The target is a luciferase-like domain-containing protein from bacteria, and the sequence used here may represent just one domain of it. Its binding site combines an exposed β-strand edge with neighbouring helices and loops. The starting design was a 94-residue minibinder. Every structure and every statement about binding below comes from computational prediction, not from measurement.

Target sequence: MFYYLTEDRRQAEELLVEVVSPTLGRSVELLRERLLIGTPAECAEKLTRLQAAGVQRVFLWPVEDETSQLVRFHEQVLPQLPS

Starting binder sequence: QKIKIFNLAPLKGKLSKEDRKEAIKALRERARFFKRRIKILKKKPKKSPKDKKEIKRAKRDLKKAKRLIKRLKKGKGSPKSDDDFELIYIVNLN

Here is the predicted structure of the unmutated complex.
Amino acid sequence: MFYYLTEDRRQAEELLVEVVSPTLGRSVELLRERLLIGTPAECAEKLTRLQAAGVQRVFLWPVEDETSQLVRFHEQVLPQLPS
Amino acid sequence: QKIKIFNLAPLKGKLSKEDRKEAIKALRERARFFKRRIKILKKKPKKSPKDKKEIKRAKRDLKKAKRLIKRLKKGKGSPKSDDDFELIYIVNLN
């Protein structure tokens, strides 16, 4: 599961259009729905839905800025997930 | 239980054969991403310093992904380097 956490929706869309869609060879619409590219709250909601659907493990790959994105995921996404 | 991000190393002896196959599949997708990313960036007529750094990073990470795939196929879960394990992050949702 590719991810990128940002509060800047322009940045999220630019990443989908310019980087992720051409690299994966999939439509922006599909990738926006399926990937964890957006705000921490949006990403937590998607992970919560996957958990409710019975998904036990998700492999994560930050699209860019690996070190800062891992920190952001740990600090801003994980606390919002059910326990 | 809180969901955590962690490398595969703590799970080495606990991964089922099915989980190992899934990890290999996931790493192949990531390797394909790096390979395509390098190709796209190399085609740019003028590369910024950011583009050049990204090419270098993607080449490094492609090599790491290929090494980790080989190790998982051999059934050896131990990394030789911490850098190799940084490519695999797992969130447990159970």

In the starting model, binder strand 2 paired with the target strand through backbone hydrogen bonds to target V58 and L60. Binder helix 2 lay across target F59 and W61 and reached target V19 and T23, while the binder's N-terminal segment rested against target F73, L78 and L81. Each round was compared with the parent, the best design up to that point. All changes were in the binder, and residues belong to the binder unless identified as the target's.

Round 1 combined R37K in helix 2 with Y89F in strand 2, and the variant ranked far worse. In the parent, R37 lay against target V19, while Y89 hydrogen-bonded to target E66 and touched target L70. Phenylalanine lacks the hydroxyl for that bond, and lysine lacks arginine's broad, flat end. However, the variant could not be placed reliably on the target, so neither change could be singled out.

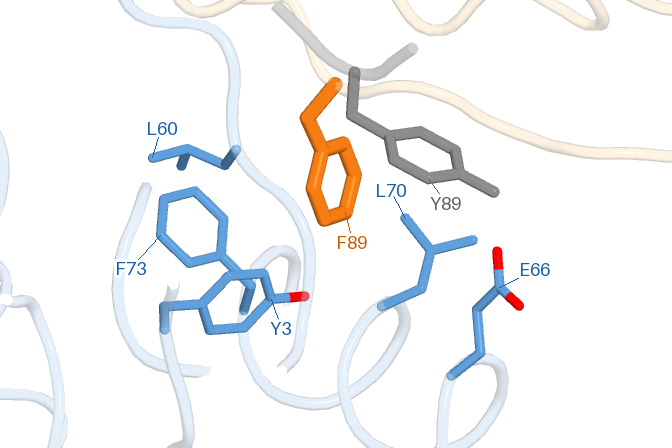
Y89F near target Y3, L60, E66, L70 and F73, with the old side chain in gray, the new one in orange and target residues in blue. Only one of the repeated predictions is pictured each time, with dashes for its possible hydrogen bonds; the discussion ignores those that don't recur across predictions.

Round 2 introduced R30L in helix 2, E54L in helix 3 and I88L just before strand 2. Predicted binding was essentially unchanged. L30 kept the contact with target W61 and added target F2, and L88 reached target W61 as well as F59. L54 removed a negative charge from beside target E64. These apparent gains brought no net benefit, and the parent was kept.

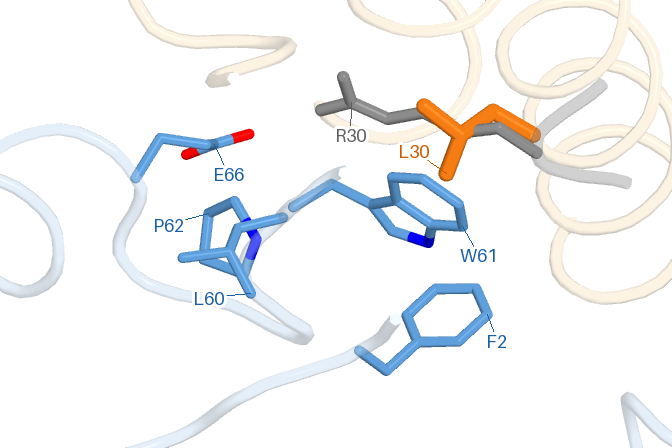
R30L beside target F2, W61, P62 and E66.

In round 3, Q1S at the N-terminus left the ranking about level. Glutamine and serine both only grazed target S83, so there was little interaction to gain or lose. The change was not adopted.

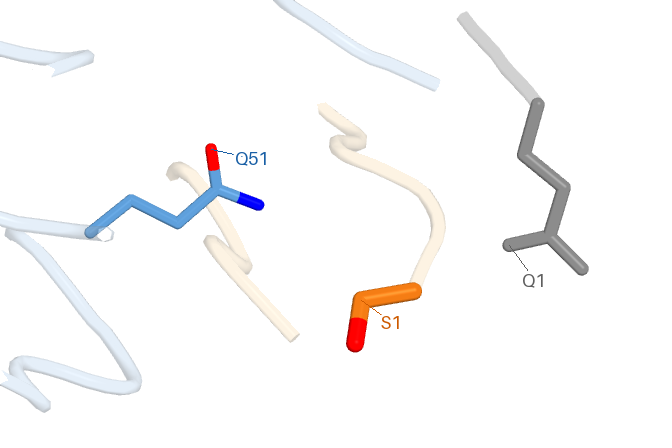
Q1S near target Q51, with the old binder superimposed on the new pose.

Round 4 paired K4F in strand 1 with A23L in helix 2 and was predicted to weaken binding. K4 had hardly reached target L78, whereas A23 sat directly against target F59. A leucine may have been too large for that space, but the model gave no dependable binding arrangement, and K4F could equally have contributed.

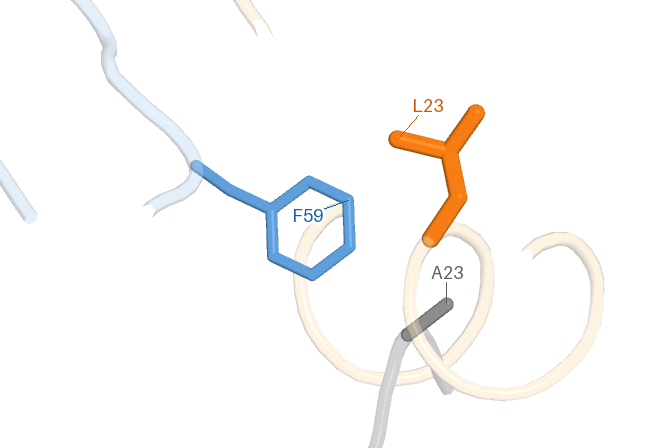
A23L next to target F59.

Round 5 made D61N in helix 3 together with Y89L and I90Y in strand 2. This combination was predicted to strengthen binding and became the parent. D61 had placed a negative charge near target E66; neutral N61 hydrogen-bonded to it instead. L89 gave up the tyrosine's bond to target E66 but kept the backbone pairing, and it nestled among target Y3, L60, L70 and F73. Y90 retained contact with target R57 and F59 and added a hydrogen bond to that arginine. Elsewhere, the binder's own R57 formed a salt bridge with target E66. Relief of repulsion and better hydrophobic packing were both plausible causes, although no change was tested alone.

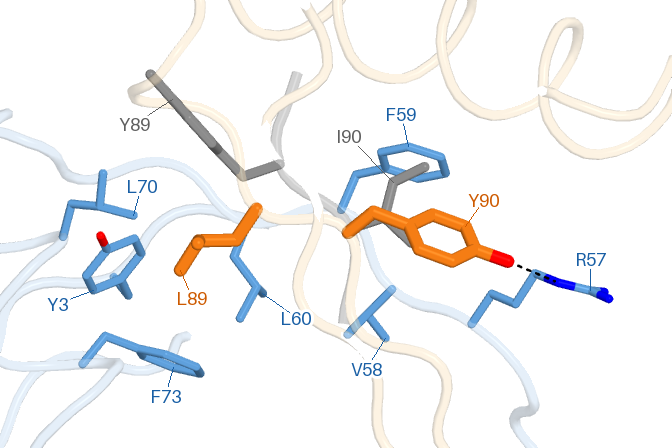
Y89L and I90Y among target Y3, R57, F59, L60, L70 and F73.

With V91R in strand 2, round 6 ranked about the same as its new parent. V91 had paired with the backbone of target V58 and fitted against target L60 and F73, a nonpolar setting poorly suited to a charge. R91 made no persistent contact, and the binder shifted, losing the backbone bond between L89 and target L60 while E86 met target L70. The level result thus described a different arrangement and did not show that arginine fitted the original one. Valine stayed.

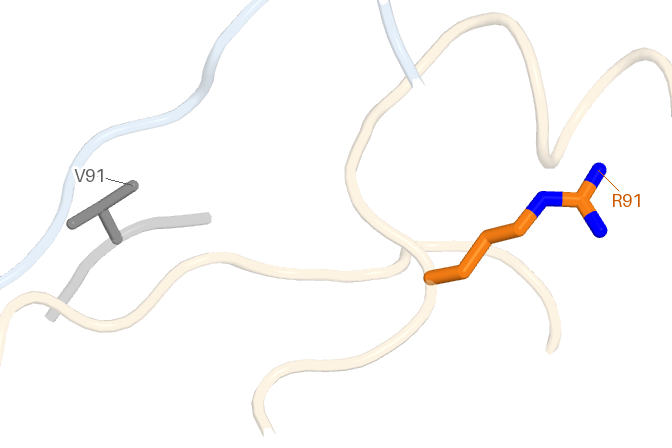
V91R with the old binder superimposed on the new pose and no target residue near enough to draw.

Round 7 brought R30K and R36W in helix 2, along with I88F, and the design ranked worse. R36 had hydrogen-bonded to the backbone of target T23 and L24, whereas W36 merely brushed T23. K30 touched target F2 and W61, and F88 kept the isoleucine's partners, target F59 and W61. The lost hydrogen bonds were the most visible difference, but their effect could not be separated from the other changes.

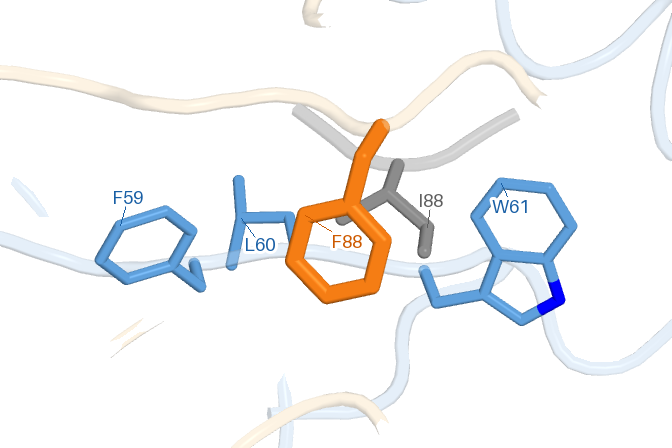
I88F beside target F59, L60 and W61.

Round 8 changed R36K alone, with no appreciable effect on predicted binding, and was not retained. Lysine still lay against target T23 but also lacked the backbone hydrogen bonds. Those bonds therefore seemed dispensable, which suggested that the previous decline came from the bulky tryptophan or the changes accompanying it.

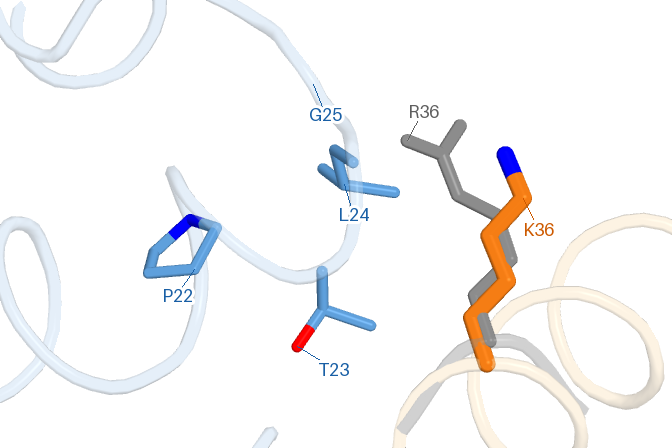
R36K near target P22, T23, L24 and G25.

The C-terminal change N94S, in round 9, also ranked level with the parent. Both residues bonded to target Q56 through the backbone, an interaction that needs no particular side chain. Serine added some contact with that glutamine, small contacts elsewhere were lost, and asparagine was kept.

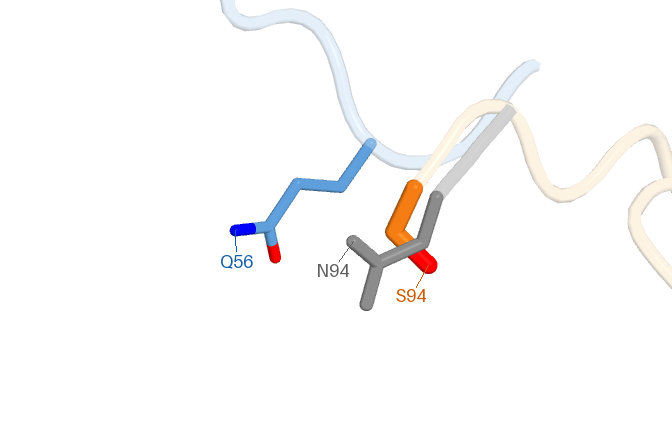
N94S next to target Q56.

Round 10 placed I3E in the N-terminal loop, and predicted binding held steady. I3 had rested on target L81, while the charged glutamate found no lasting partner. That hydrophobic contact apparently contributed little in this parent, which remained in place.

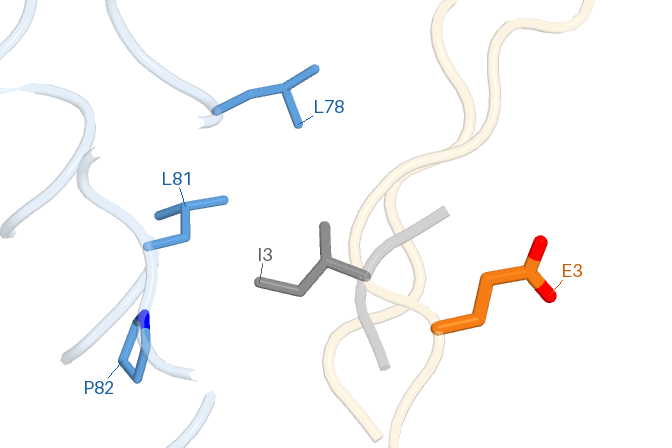
I3E near target L78, L81 and P82.

In round 11, L87P in the loop leading into strand 2 ranked better and was carried forward. Leucine had touched only target E66. Proline lay against target P62, E66 and L70, and nearby F85 also reached target L70. Because its ring restricts the backbone, proline may have held the loop in a suitable shape while supplying a compact packing surface. As a lone change, it could be credited with the gain.

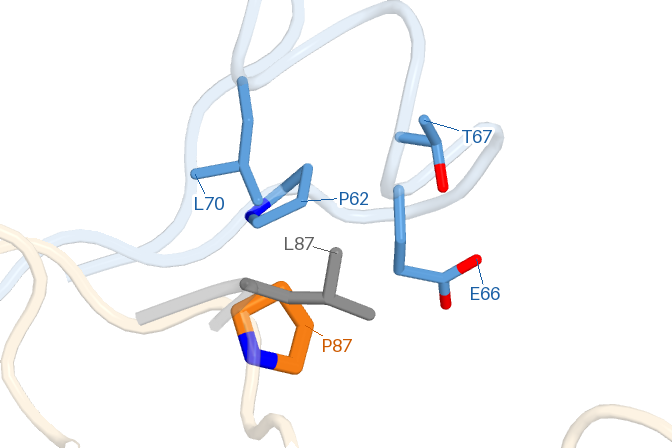
L87P among target P62, E66, T67 and L70.

Round 12 combined E29N in helix 2 with Y90F, and predicted binding weakened. N29 touched target W61 as glutamate had. F90 lay against target R57 and F59, while F85 lost its contact with target L70. The changes removed a charge and a hydroxyl, but Y90 showed no hydrogen bond to the target in this parent, and the contacts offered no clear explanation.

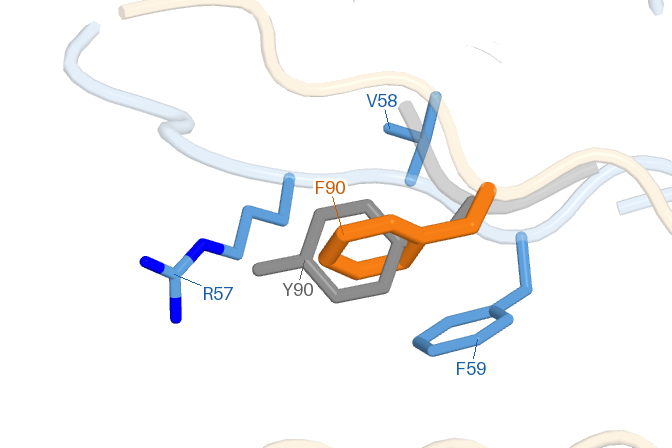
Y90F beside target R57, V58 and F59.

Round 13 joined Q1S with D19V in helix 2. The pair was predicted to strengthen binding, giving a new parent. S1 remained at the fringe of the interface. V19 gave up the aspartate's salt bridge with target R57 but still lay against that residue, and E22, one helical turn away, took up the salt bridge. Since Q1S had been neutral in an earlier parent, D19V was the likelier contributor. An arginine offers both a hydrocarbon stem and a charged tip, and valine and glutamate may have served these better than aspartate had.

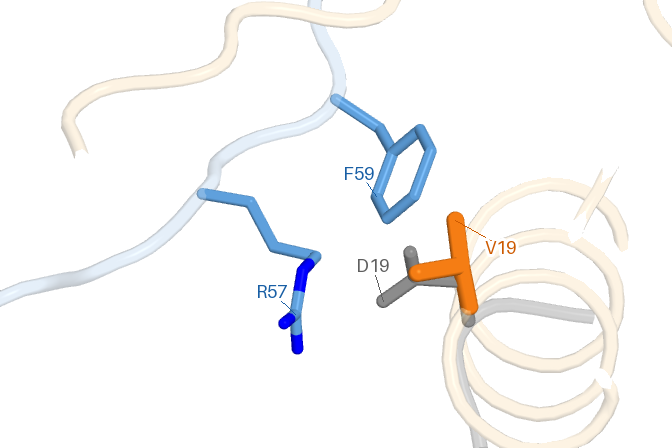
D19V next to target R57 and F59.

R30L was tried by itself in round 14 and ranked worse. As before, leucine touched target F2 in addition to W61, but at the N-terminus I3 lost target Q51 and P82, and I5 lost target L81. The extra local contact may have come at the cost of seating the binder less well elsewhere. The level result of round 2 had involved a different parent and accompanying changes.

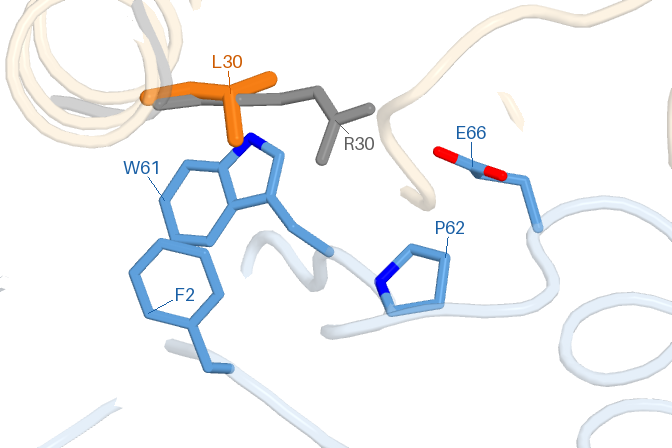
R30L near target F2, W61, P62 and E66.

Round 15 put D82P in helix 4, a change predicted to weaken binding. Neither residue made sustained contact with the target, yet the N-terminal segment loosened, and N7 lost its hydrogen bond to target H74. Proline cannot donate a backbone hydrogen bond and often distorts helices, so an indirect effect through the binder's fold was plausible.

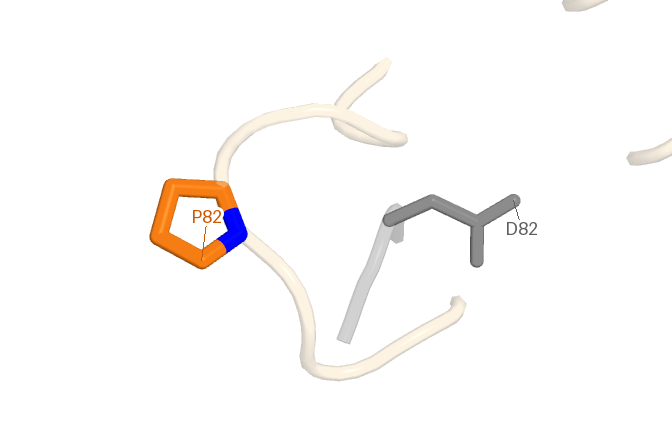
D82P with the old binder superimposed on the new pose and no target residue within drawing range.

In round 16, F6L in strand 1 and P87A together ranked below the parent. Position 6 had no stable contact with the target in either form. A87 touched target L70 in place of P62 and E66, while I3 and I5 lost some of their contacts. Either a more flexible loop or altered packing within the binder could have been responsible.

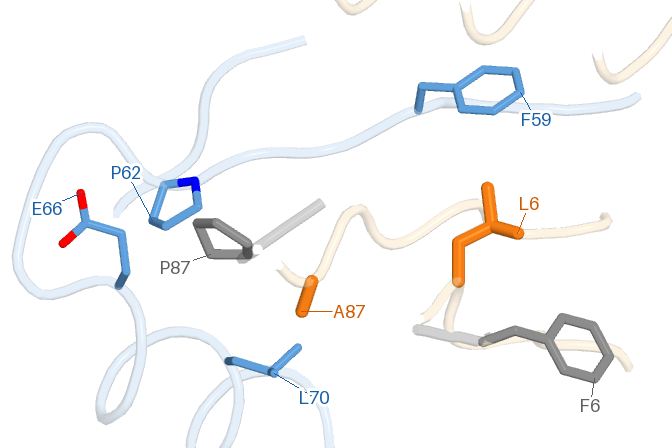
P87A and F6L, shown with target F59, P62, E66 and L70.

Round 17 combined K2S in the N-terminal loop with F34Y in helix 2, and the result ranked worse. Unlike the phenylalanine, Y34 touched target W61 and hydrogen-bonded to it. However, S2 lost the lysine's contact with target S83, and I5 came away from target F73, L78 and L81. The new hydrogen bond apparently did not compensate for the lost hydrophobic packing, although either change might have caused that loss.

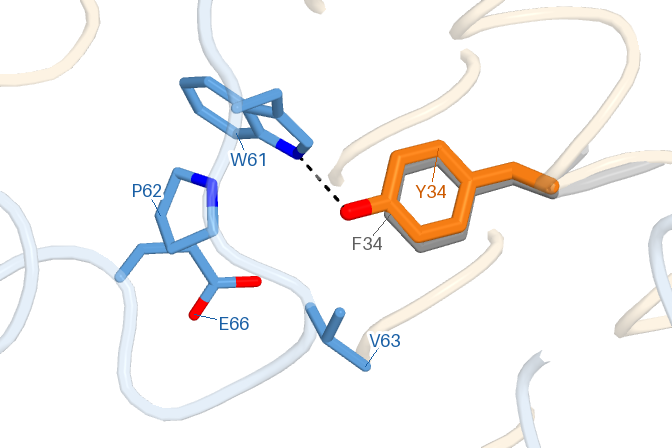
F34Y beside target W61, P62, V63 and E66.

For round 18, I3F was paired with E22R, and predicted binding became far weaker. In this parent, I3 touched target Q51, L81 and P82 and made a backbone bond to P82; F3 kept only target L81. R22 replaced the salt bridge to target R57 with a repulsion between positive charges, and V19 lost contact with that arginine too. A new salt bridge from R30 to target E66 did not make up the deficit. Charge reversal was a strong suspect, but the bulkier residue at position 3 may have shared the blame.

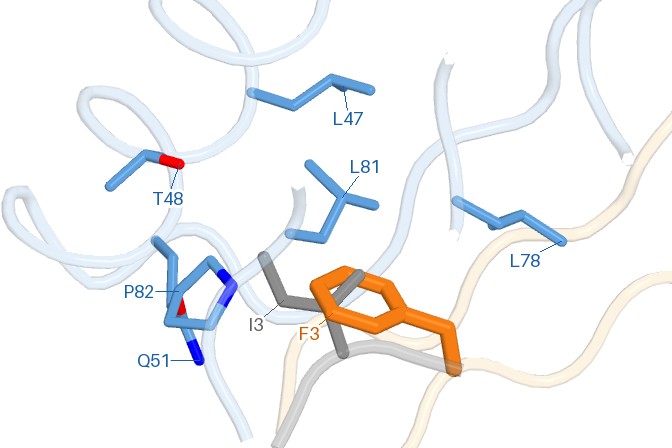
I3F among target L47, Q51, L78, L81 and P82.

Round 19 tested P87A alone, and it ranked worse. Alanine touched target P62 and E66 just as proline had, but N7 and L89 lost their contacts with target H74. Since proline had outranked both leucine and alanine, its advantage probably lay more in restraining the backbone than in which residues it touched.

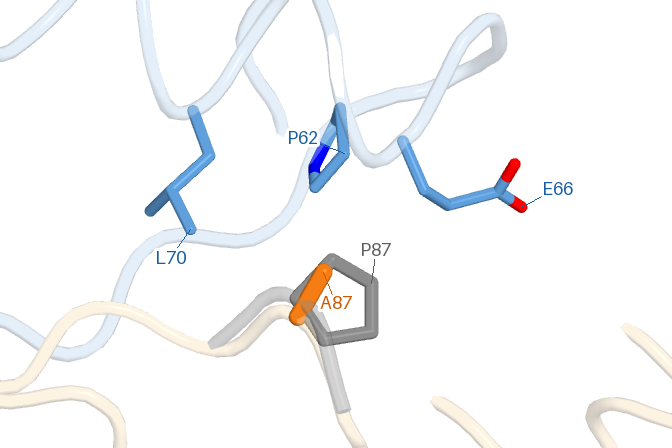
P87A near target P62, E66 and L70.

The best design was therefore the one from round 13, carrying Q1S, D19V, D61N, L87P, Y89L and I90Y. It ranked far better than the starting design, and its interface was predicted with confidence.

Final binder sequence: SKIKIFNLAPLKGKLSKEVRKEAIKALRERARFFKRRIKILKKKPKKSPKDKKEIKRAKRNLKKAKRLIKRLKKGKGSPKSDDDFEPILYVNLN

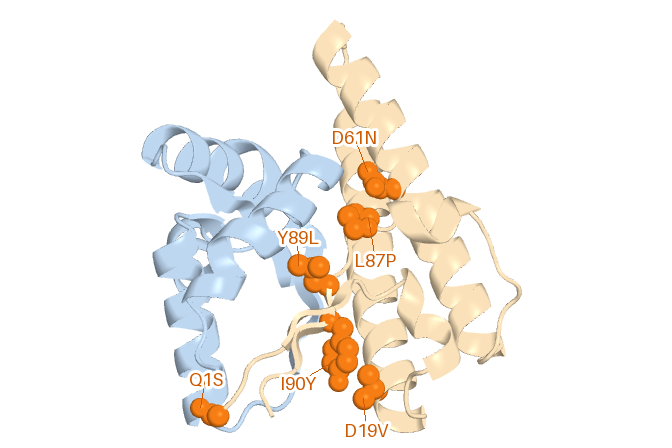
The final complex, with the target in pale blue, the binder in pale orange and side chains that differ from the start as orange spheres.

For this target, the predictions favored a binder that paired along the exposed strand, with positions 89 and 91 bonding to the backbone of target L60 and V58, and positions 93 and 94 to that of target Q56. The best design placed leucine at 89 in the hydrophobic patch around target Y3, L70 and F73, and tyrosine at 90 over target R57 and F59. Proline at 87, leading into the strand, was the best-supported individual preference. Along helix 2, small residues at 23 and 26 covered target F59, arginine was preferred to leucine at 30 beside target W61, and F33 lay against target F2, T23 and L24.

The favored designs also complemented the target's charges. Target R57 was met by nonpolar V19 and acidic E22, and target E66 by neutral N61 and the binder's basic R57, although these assignments rested on combined changes. Positions 1 and 94 tolerated serine, and position 36 tolerated lysine. The predictions argued against placing like charges near target R57 or E66, putting proline at 82 in helix 4, and possibly enlarging position 23. They also disfavored gaining a local contact at the expense of the N-terminal segment, whose packing around target F73, L78 and L81 was repeatedly eroded in designs that ranked worse.